Q: What surface does this nanobody cover on its target, a HicB-like antitoxin domain protein from Bacillota?

Target: MQKLFYPAIFHKAEEGGFWITFPDIPECMTQGDDMQQSYEMAVEALGLALASREEEKQEIPAPSEPCKFKVSDDEFCVVIEFDMLAYKKRTNSKAVKKTLSIPEWLNEEASALGINFSQVLQEALMQKVGIK

Starting nanobody: QVQLQESGGGLVQAGGSLRLSCAASGRIDIIINSGWYRQAPGKERELVATIGITDTTYYADSVRGRFTIARDNAKNTVYLQMNSLNPEDTAVYYCNALARLRDGSYISEYWGQGTQVTVSS

A model of the two together, with the target as the first chain:
């Protein structure tokens, strides 16, 4: 199960912006001051709630179908993607320095092209270990 | 205005049970989420249990299997049944709700004043 898509309900808040709830994940609640921040907060809150459940060995609920939720005029449903592996890579990716040697000609050619050595190395390593 | 009033707290011996109630008063259209939080002296307030609009529940690890959250929508009341209590459950318990008033179109968060639960050895 690589990616899950959870419905979130955006509720207009009295103070402006939105409160965000997830019908499948009742502990997952957040708010934002406008649409952009509210979306960003919803994505973060979903990741934290699901990662916490996994860490505590709790069930990860199956997502509900978004069209089955009745919303008022001041509410709307937003489907939010979650990928546990991507979340773990992003939140548990402490950088480690490695001293490496490459041929001088290769260093000069790659530098001239503006290649990000760390990024290329990480991508190649991820592929070799079987991670996208 | 919505007011949340907790009741059912008190002193109980370890291994005992208590049932907390949180009654919401006011011209409430709908309660989206309800929950119980607790705060022991010197600690941050922590989530104990929540129940969402579809009756989906969540419990903190420390209370799972011992506590049960339930609600009665006709009375706008949420309950926390607390079984097998131990001294580490000693705290002030707060009711929380995310709700909309009948005359409003906006959602607001409401908190109760808290009820003390003390579990003796």
């Amino acid at each position: 199960m690589q990616k899950l898509f959870y419905p979130a309900i955006f509720h207009k808040a009295e103070e402006g912006g939105f409160w965000i709830t997830f019908p499948d994940i009742p502990e997952c609640m957040t708010q934002g001051d406008d649409m952009q921040q509210s979306y960003e907060m919803a994505v973060e809150a979903l990741g934290l709630a699901l990662a916490s459940r996994e860490e505590e060995k709790q069930e990860i609920p199956a997502p509900s179908e978004p069209c089955k939720f009745k919303v008022s005029d001041d509410e709307f449903c937003v489907v939010i993607e979650f990928d546990m592996l991507a979340y773990k890579k992003r939140t548990n990716s402490k950088a480690v320095k490695k001293t490496l040697s490459i041929p001088e000609w290769l260093n000069e050619e790659a530098s001239a092209l503006g290649i990000n050595f760390s990024q290329v190395l990480q991508e190649a390593l991820m592929q070799k270990v079987g991670i996208k | 205005q919505v007011q949340l009033q907790e009741s059912g707290g008190g002193l109980v011996q370890a291994g005992g049970s208590l049932r907390l109630s949180c009654a919401a008063s006011g011209r409430i259209d709908i309660i989206i989420n309800s929950g119980w939080y607790r705060q022991a002296p010197g600690k941050e307030r922590e989530l104990v249990a929540t129940i969402g609009i579809t009756d989906t529940t969540y419990y903190a690890d420390s209370v799972r299997g011992r506590f049960t959250i339930a609600r009665d929508n006709a009375k706008n009341t949420v309950y926390l049944q607390m079984n097998s209590l131990n001294p580490e459950d000693t705290a002030v318990y707060y009711c929380n709700a995310l709700a909309r008033l009948r005359d409003g179109s906006y959602i607001s968060e409401y908190w109760g004043q808290g009820t003390q639960v003390t579990v003796s050895s």

A: It covers strand residues His11, Trp19, Thr21 and Met29, the loops around Glu14, Pro26 and Asp74, and helix residues Arg53 and Glu56. Numbering runs sequentially along each chain, not by an antibody scheme. All structures and binding outcomes here are computed rather than measured. Each variant edits the template, the best design so far.

Q: Binder Thr56 lies against target Pro26 and hydrogen-bonds to Pro23's backbone, Ser105 bonds to target Asp74, and Ile107 rests on target His11 and Trp19. What about Thr56 to Ser, Ser105 to Gly and Ile107 to Ala?

A: Predicted binding is stronger, and this becomes the template. Ser56 preserves threonine's contacts, and Ala107 keeps backbone bonds to target Lys12 and Glu14. The Asp74 bond and isoleucine's packing disappear, so contacts don't explain the gain.

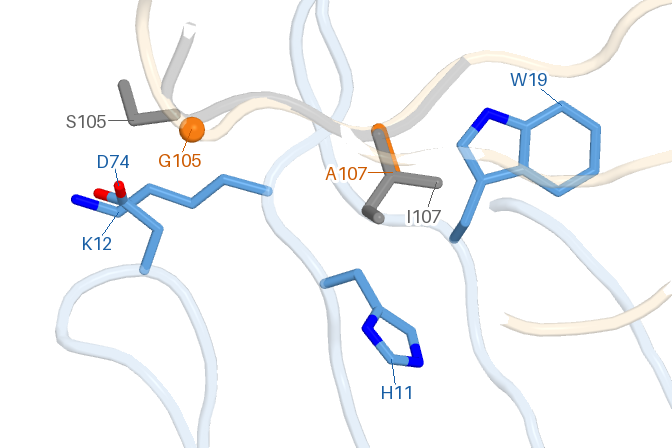
Ile107 to Ala and Ser105 to Gly near target His11, Trp19 and Asp74, with old side chains gray, new ones orange and target residues blue. Dashes in these pictures mark polar contacts in a single prediction; some don't hold up in repeat predictions, and the text doesn't count them.

Q: And Asn33 to Phe with Ala107 to Gln? Both originals bond to target backbone, Asn33 at Pro26 and Ala107 at Lys12 and Glu14.

A: Predicted binding is much weaker, with no reliable placement of the nanobody. Phenylalanine's side chain cannot replace asparagine's hydrogen bond, which may contribute.

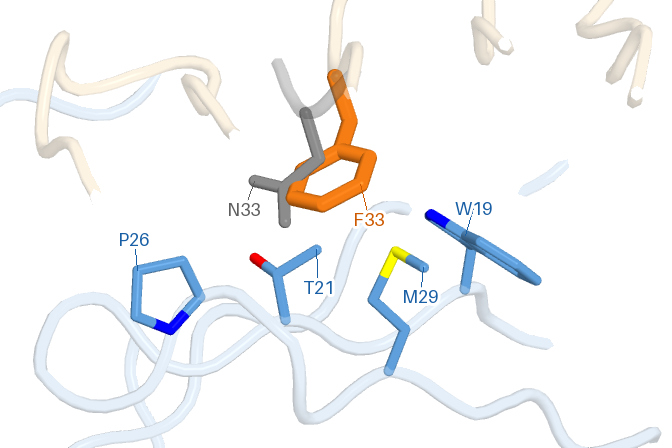
Asn33 to Phe near target Pro26 and Met29.

Q: What about Gly52 to Lys, Gly104 to Asn and Tyr106 to Ser? The glycines graze target Pro26 and Asp74 respectively, and the tyrosine lies along target Lys12, Ala13 and Glu14.

A: These edits are predicted to weaken binding greatly. The pose is uncertain, so crowding by lysine and loss of the aromatic ring are only possible causes.

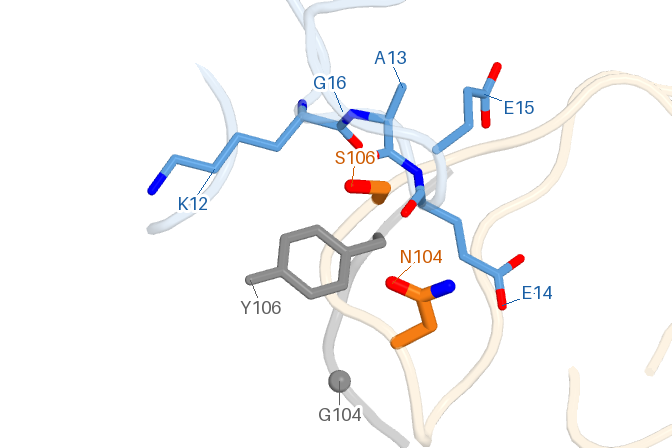
Tyr106 to Ser and Gly104 to Asn, overlaid on the template's pose, near target Lys12 through Gly16.

Q: Binder Ile53 has no steady partner, and Ser108 hydrogen-bonds to target Glu14. What do Ile53 to Glu and Ser108 to Ala do?

A: They are predicted to strengthen binding, and both enter the template. Glu53 gains a hydrogen bond to target Thr21, perhaps outweighing the one Ala108 gives up.

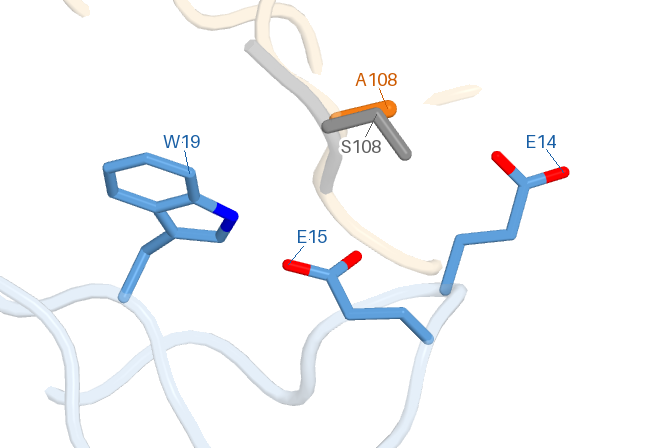
Ser108 to Ala near target Glu14 and Trp19.

Q: How about Ile32 to Val and Glu109 to Asp, where the originals lean on target His11 and Trp19 respectively?

A: Predicted binding is weaker. Both shorter side chains seem to lack reach, as Val32 only brushes His11 and Asp109 has no stable contact. Binder Arg100 also loses its salt bridge to target Glu75.

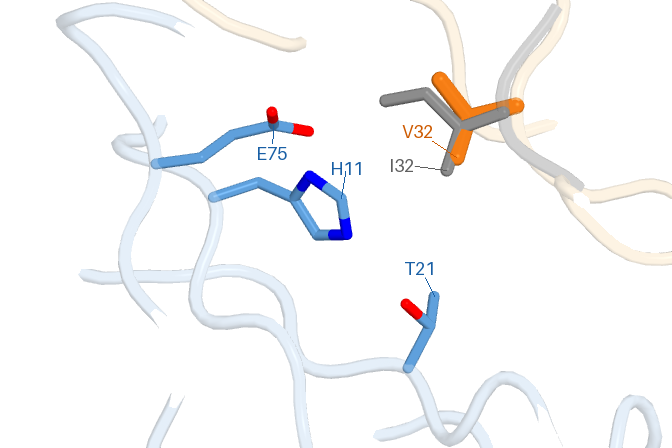
Ile32 to Val near target His11, Thr21 and Glu75.

Q: And Ile32 to Leu, at that His11 contact, with Asn96 to Pro, where asparagine skims target Met29?

A: Predicted binding is far weaker. The nanobody shifts, losing the Glu75 salt bridge and part of binder Tyr106's packing. Proline may distort the base of CDR3, though leucine also meets His11 only lightly.

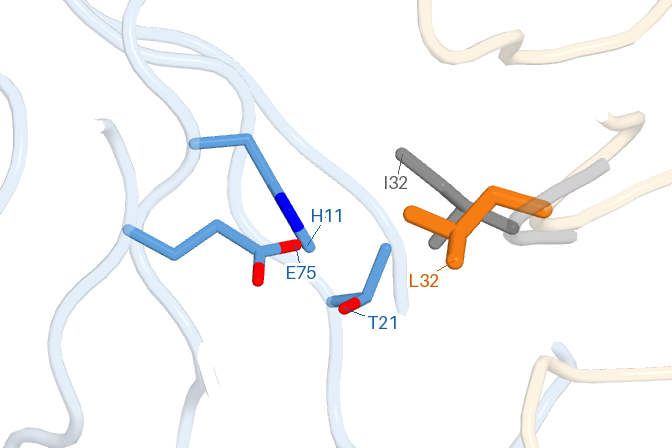
Ile32 to Leu near target His11, Thr21 and Glu75.

Q: Binder Tyr106 and Ala107 run along target Lys12 through Glu14. What follows from Tyr106 to Arg and Ala107 to Asn?

A: The pair is predicted to weaken binding sharply. Asn107 retains the backbone bonds and touches target His11, but Arg106 rests only on Glu14. A flat ring probably covers this stretch better.

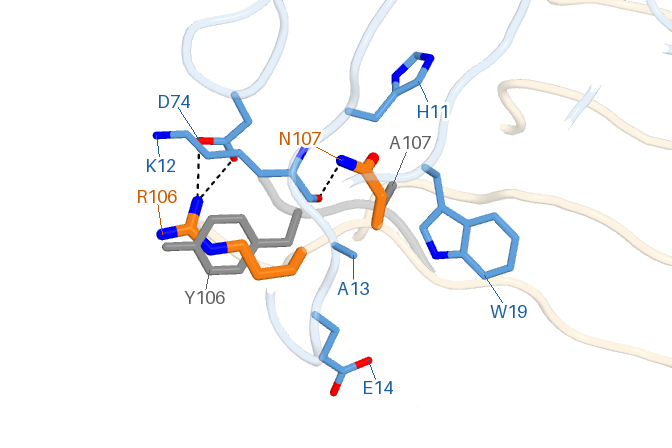
Ala107 to Asn and Tyr106 to Arg near target His11 through Glu14.

Q: What about Gly52 to Val and Ala108 to Pro? The glycine brushes target Pro26, and the alanine target Glu14 and Trp19.

A: Predicted binding is much weaker, and no dependable pose emerges. Valine, like lysine, may be too large at position 52, or proline may bend the neighbouring paired backbone.

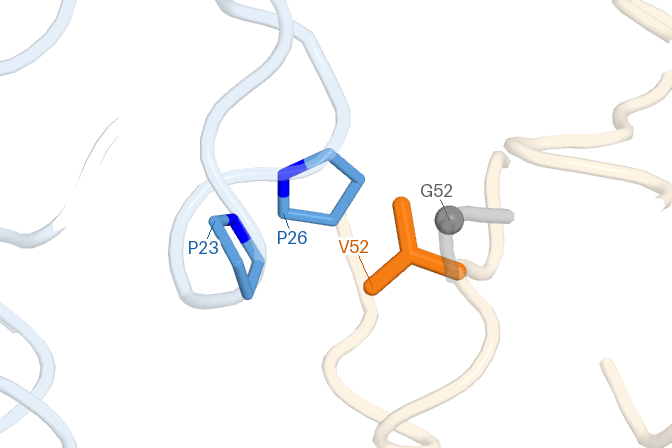
Gly52 to Val near target Pro23 and Pro26.

Q: Binder Tyr58 contacts target Glu27, Arg53 and Gln58 and hydrogen-bonds to Glu56. Binder Arg100 pairs with target Glu75, and Leu101 grazes target Glu14. What of Tyr58 to Phe, Arg100 to Thr and Leu101 to Trp?

A: Together they are predicted to weaken binding greatly, leaving the pose unresolved. Removing both the hydroxyl and the positive charge plausibly costs grip on the target's glutamates.

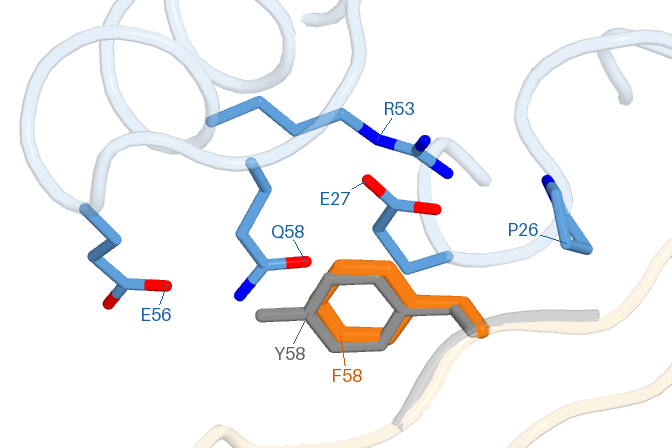
Tyr58 to Phe, overlaid on the template's pose, near target Glu27, Arg53, Glu56 and Gln58.

Q: And Ser56 to Arg, Tyr58 to His and Leu98 to Arg? The serine meets target Pro23 and Pro26, the tyrosine that same Glu56 patch, and the leucine target Trp19 and Met29.

A: Predicted binding is far weaker, without a trustworthy pose. Putting a charge against the hydrophobic Trp19 and Met29 is one possible cause.

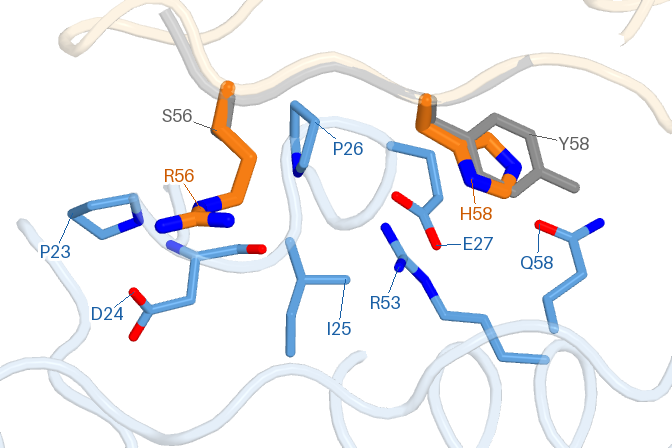
Ser56 to Arg and Tyr58 to His, overlaid on the template's pose, near target Pro23, Pro26 and Arg53.

Q: Binder Tyr59 skims target Gln58, while Ala107 bonds to target Lys12 and Glu14. How do Tyr59 to Trp and Ala107 to Gly fare?

A: They are predicted to weaken binding substantially. Trp59's backbone bonds to Gln58, but binder Arg64 stops doing so. Gly107 loses the Glu14 bond, perhaps because glycine loosens the backbone.

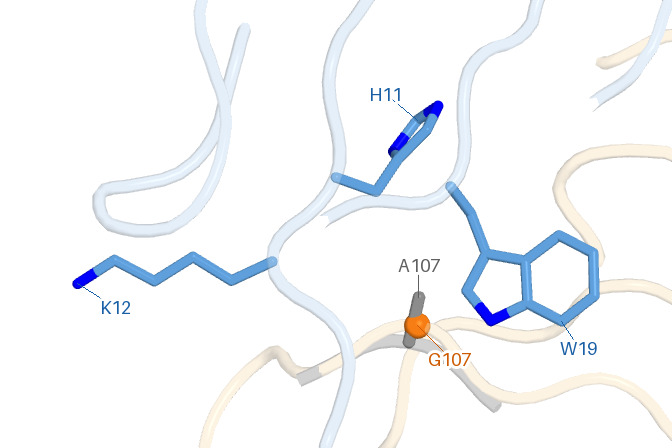
Ala107 to Gly near target His11, Lys12 and Trp19.

Q: What about Thr50 to Arg, Leu98 to Met and Arg100 to Lys? On the target, the threonine touches Pro26 and Glu27, the leucine Trp19 and Met29, and the original arginine Ser72 and Glu75.

A: Predicted binding is weaker. Met98 and Lys100 keep those partners. Arg50 bonds to Pro26's backbone while binder Asn33 loses that bond, suggesting competition. Bonds to target Gln58 and Glu14 also go.

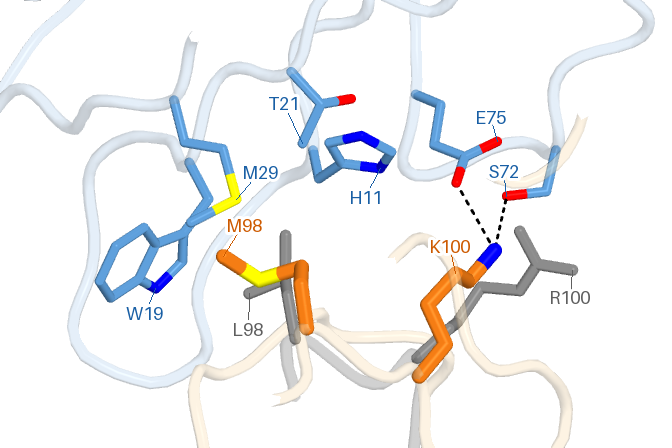
Leu98 to Met and Arg100 to Lys near target Trp19, Met29, Ser72 and Glu75.

Q: Binder Thr54 bonds to target Pro23's backbone and touches Phe69, and binder Gly104 grazes target Asp74. What happens with Thr54 to Ile and Gly104 to Thr?

A: Predicted binding is stronger, and the template takes both. Ile54 trades the hydrogen bond for nonpolar contact with Pro23 alongside Phe69. Thr104 bonds to target Glu14, against which binder Leu101 now settles. Either edit could supply the gain.

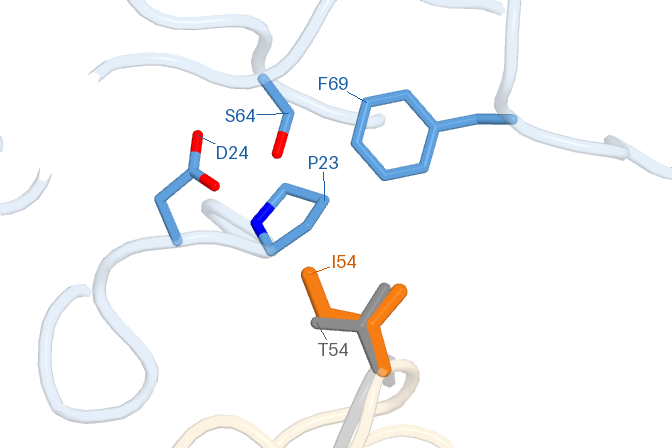
Thr54 to Ile near target Pro23 and Phe69.

Q: And Ile32 to Tyr, at target His11, with Leu98 to Ile, at target Trp19 and Met29?

A: This variant is predicted to weaken binding greatly. Ile98 keeps its partners and Tyr32 bonds to target His11 and Glu75, but binder Glu53 and Thr104 lose their hydrogen bonds. The larger ring may disturb the surrounding fit.

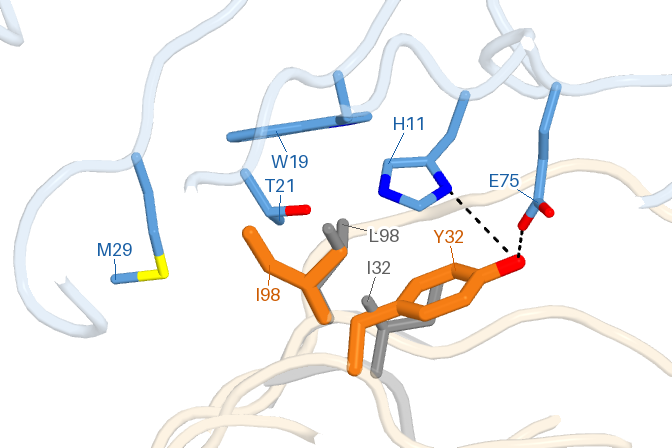
Ile32 to Tyr and Leu98 to Ile near target His11, Trp19, Met29 and Glu75.

Q: How about Thr104 to Trp, Tyr106 to Val and Ala108 to Arg? All the originals meet target Glu14, and the tyrosine also reaches target Lys12, Ala13 and Asp74.

A: Predicted binding is weaker. Arg108 forms a salt bridge with Glu14, which apparently cannot offset losing threonine's hydrogen bond, tyrosine's Asp74 contact and binder Leu101's packing.

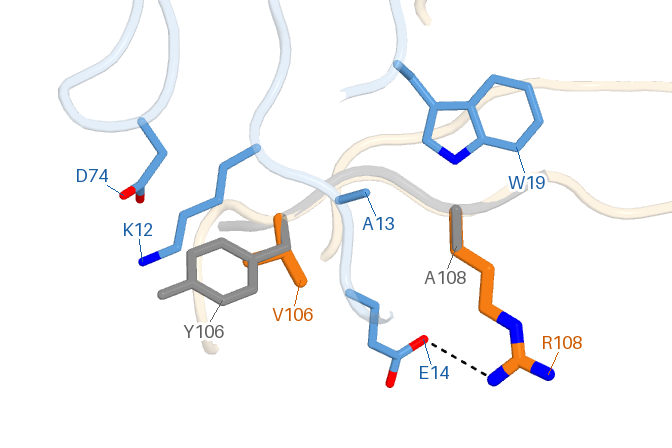
Tyr106 to Val and Ala108 to Arg near target Lys12, Glu14 and Asp74.

Q: Binder Leu98 sits on target Trp19 and Met29, and Gly105 brushes target Asp74. What about Leu98 to Pro and Gly105 to Arg?

A: Predicted binding is much weaker, with no convincing placement. Proline may sacrifice hydrophobic contact, and either edit could reshape CDR3.

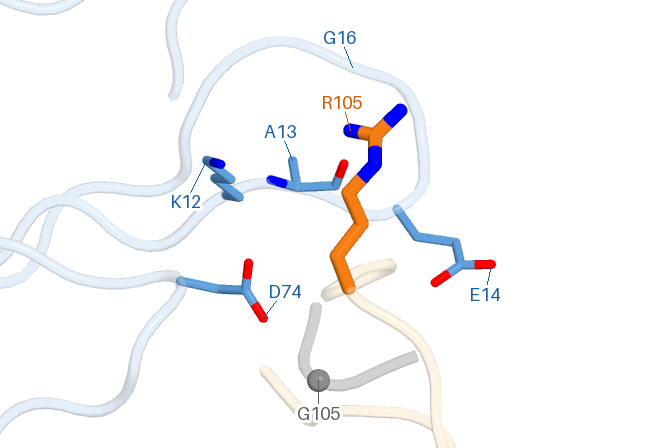
Gly105 to Arg, overlaid on the template's pose, near target Glu14 and Asp74.

Q: Which design comes out best?

A: The template carrying Ile53 to Glu, Thr54 to Ile, Thr56 to Ser, Gly104 to Thr, Ser105 to Gly, Ile107 to Ala and Ser108 to Ala. Its predicted binding is much stronger than the starting design's, and its interface is modelled with confidence.

Final nanobody: QVQLQESGGGLVQAGGSLRLSCAASGRIDIIINSGWYRQAPGKERELVATIGEIDSTYYADSVRGRFTIARDNAKNTVYLQMNSLNPEDTAVYYCNALARLRDTGYAAEYWGQGTQVTVSS

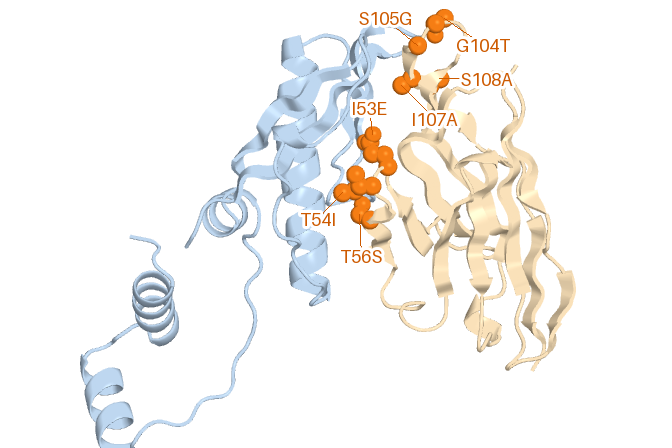
The whole final complex, with the target pale blue, the binder pale orange and side chains that differ from the start as orange spheres.

Q: What does this target want from a binder?

A: Since the edits come in groups, single-position preferences are inferences. In CDR3, the predictions favor Ala107 pairing its backbone with target Lys12 and Glu14, beside an aromatic Tyr106. They also favor a hydrogen-bonding Thr104 at target Glu14 and a positive charge at 100 facing target Glu75.

Aliphatic side chains suit the target's rings and nonpolar patches, with binder Ile32 on His11, Ile54 on Pro23 and Phe69, and Leu98 on Trp19 and Met29. The binder's polar Asn33, Thr50 and Ser56 hold the backbone of the target's Pro23 to Glu27 loop, while its Glu53, Tyr58 and Arg64 bond to target Thr21, Glu56 and Gln58 respectively.

The predictions disfavor variants that enlarge binder Gly52, replace Ile32, Tyr58 or Tyr106, or put proline at 96, 98 or 108. They also favor preserving existing contacts over adding a hydrogen bond or salt bridge that disrupts several others.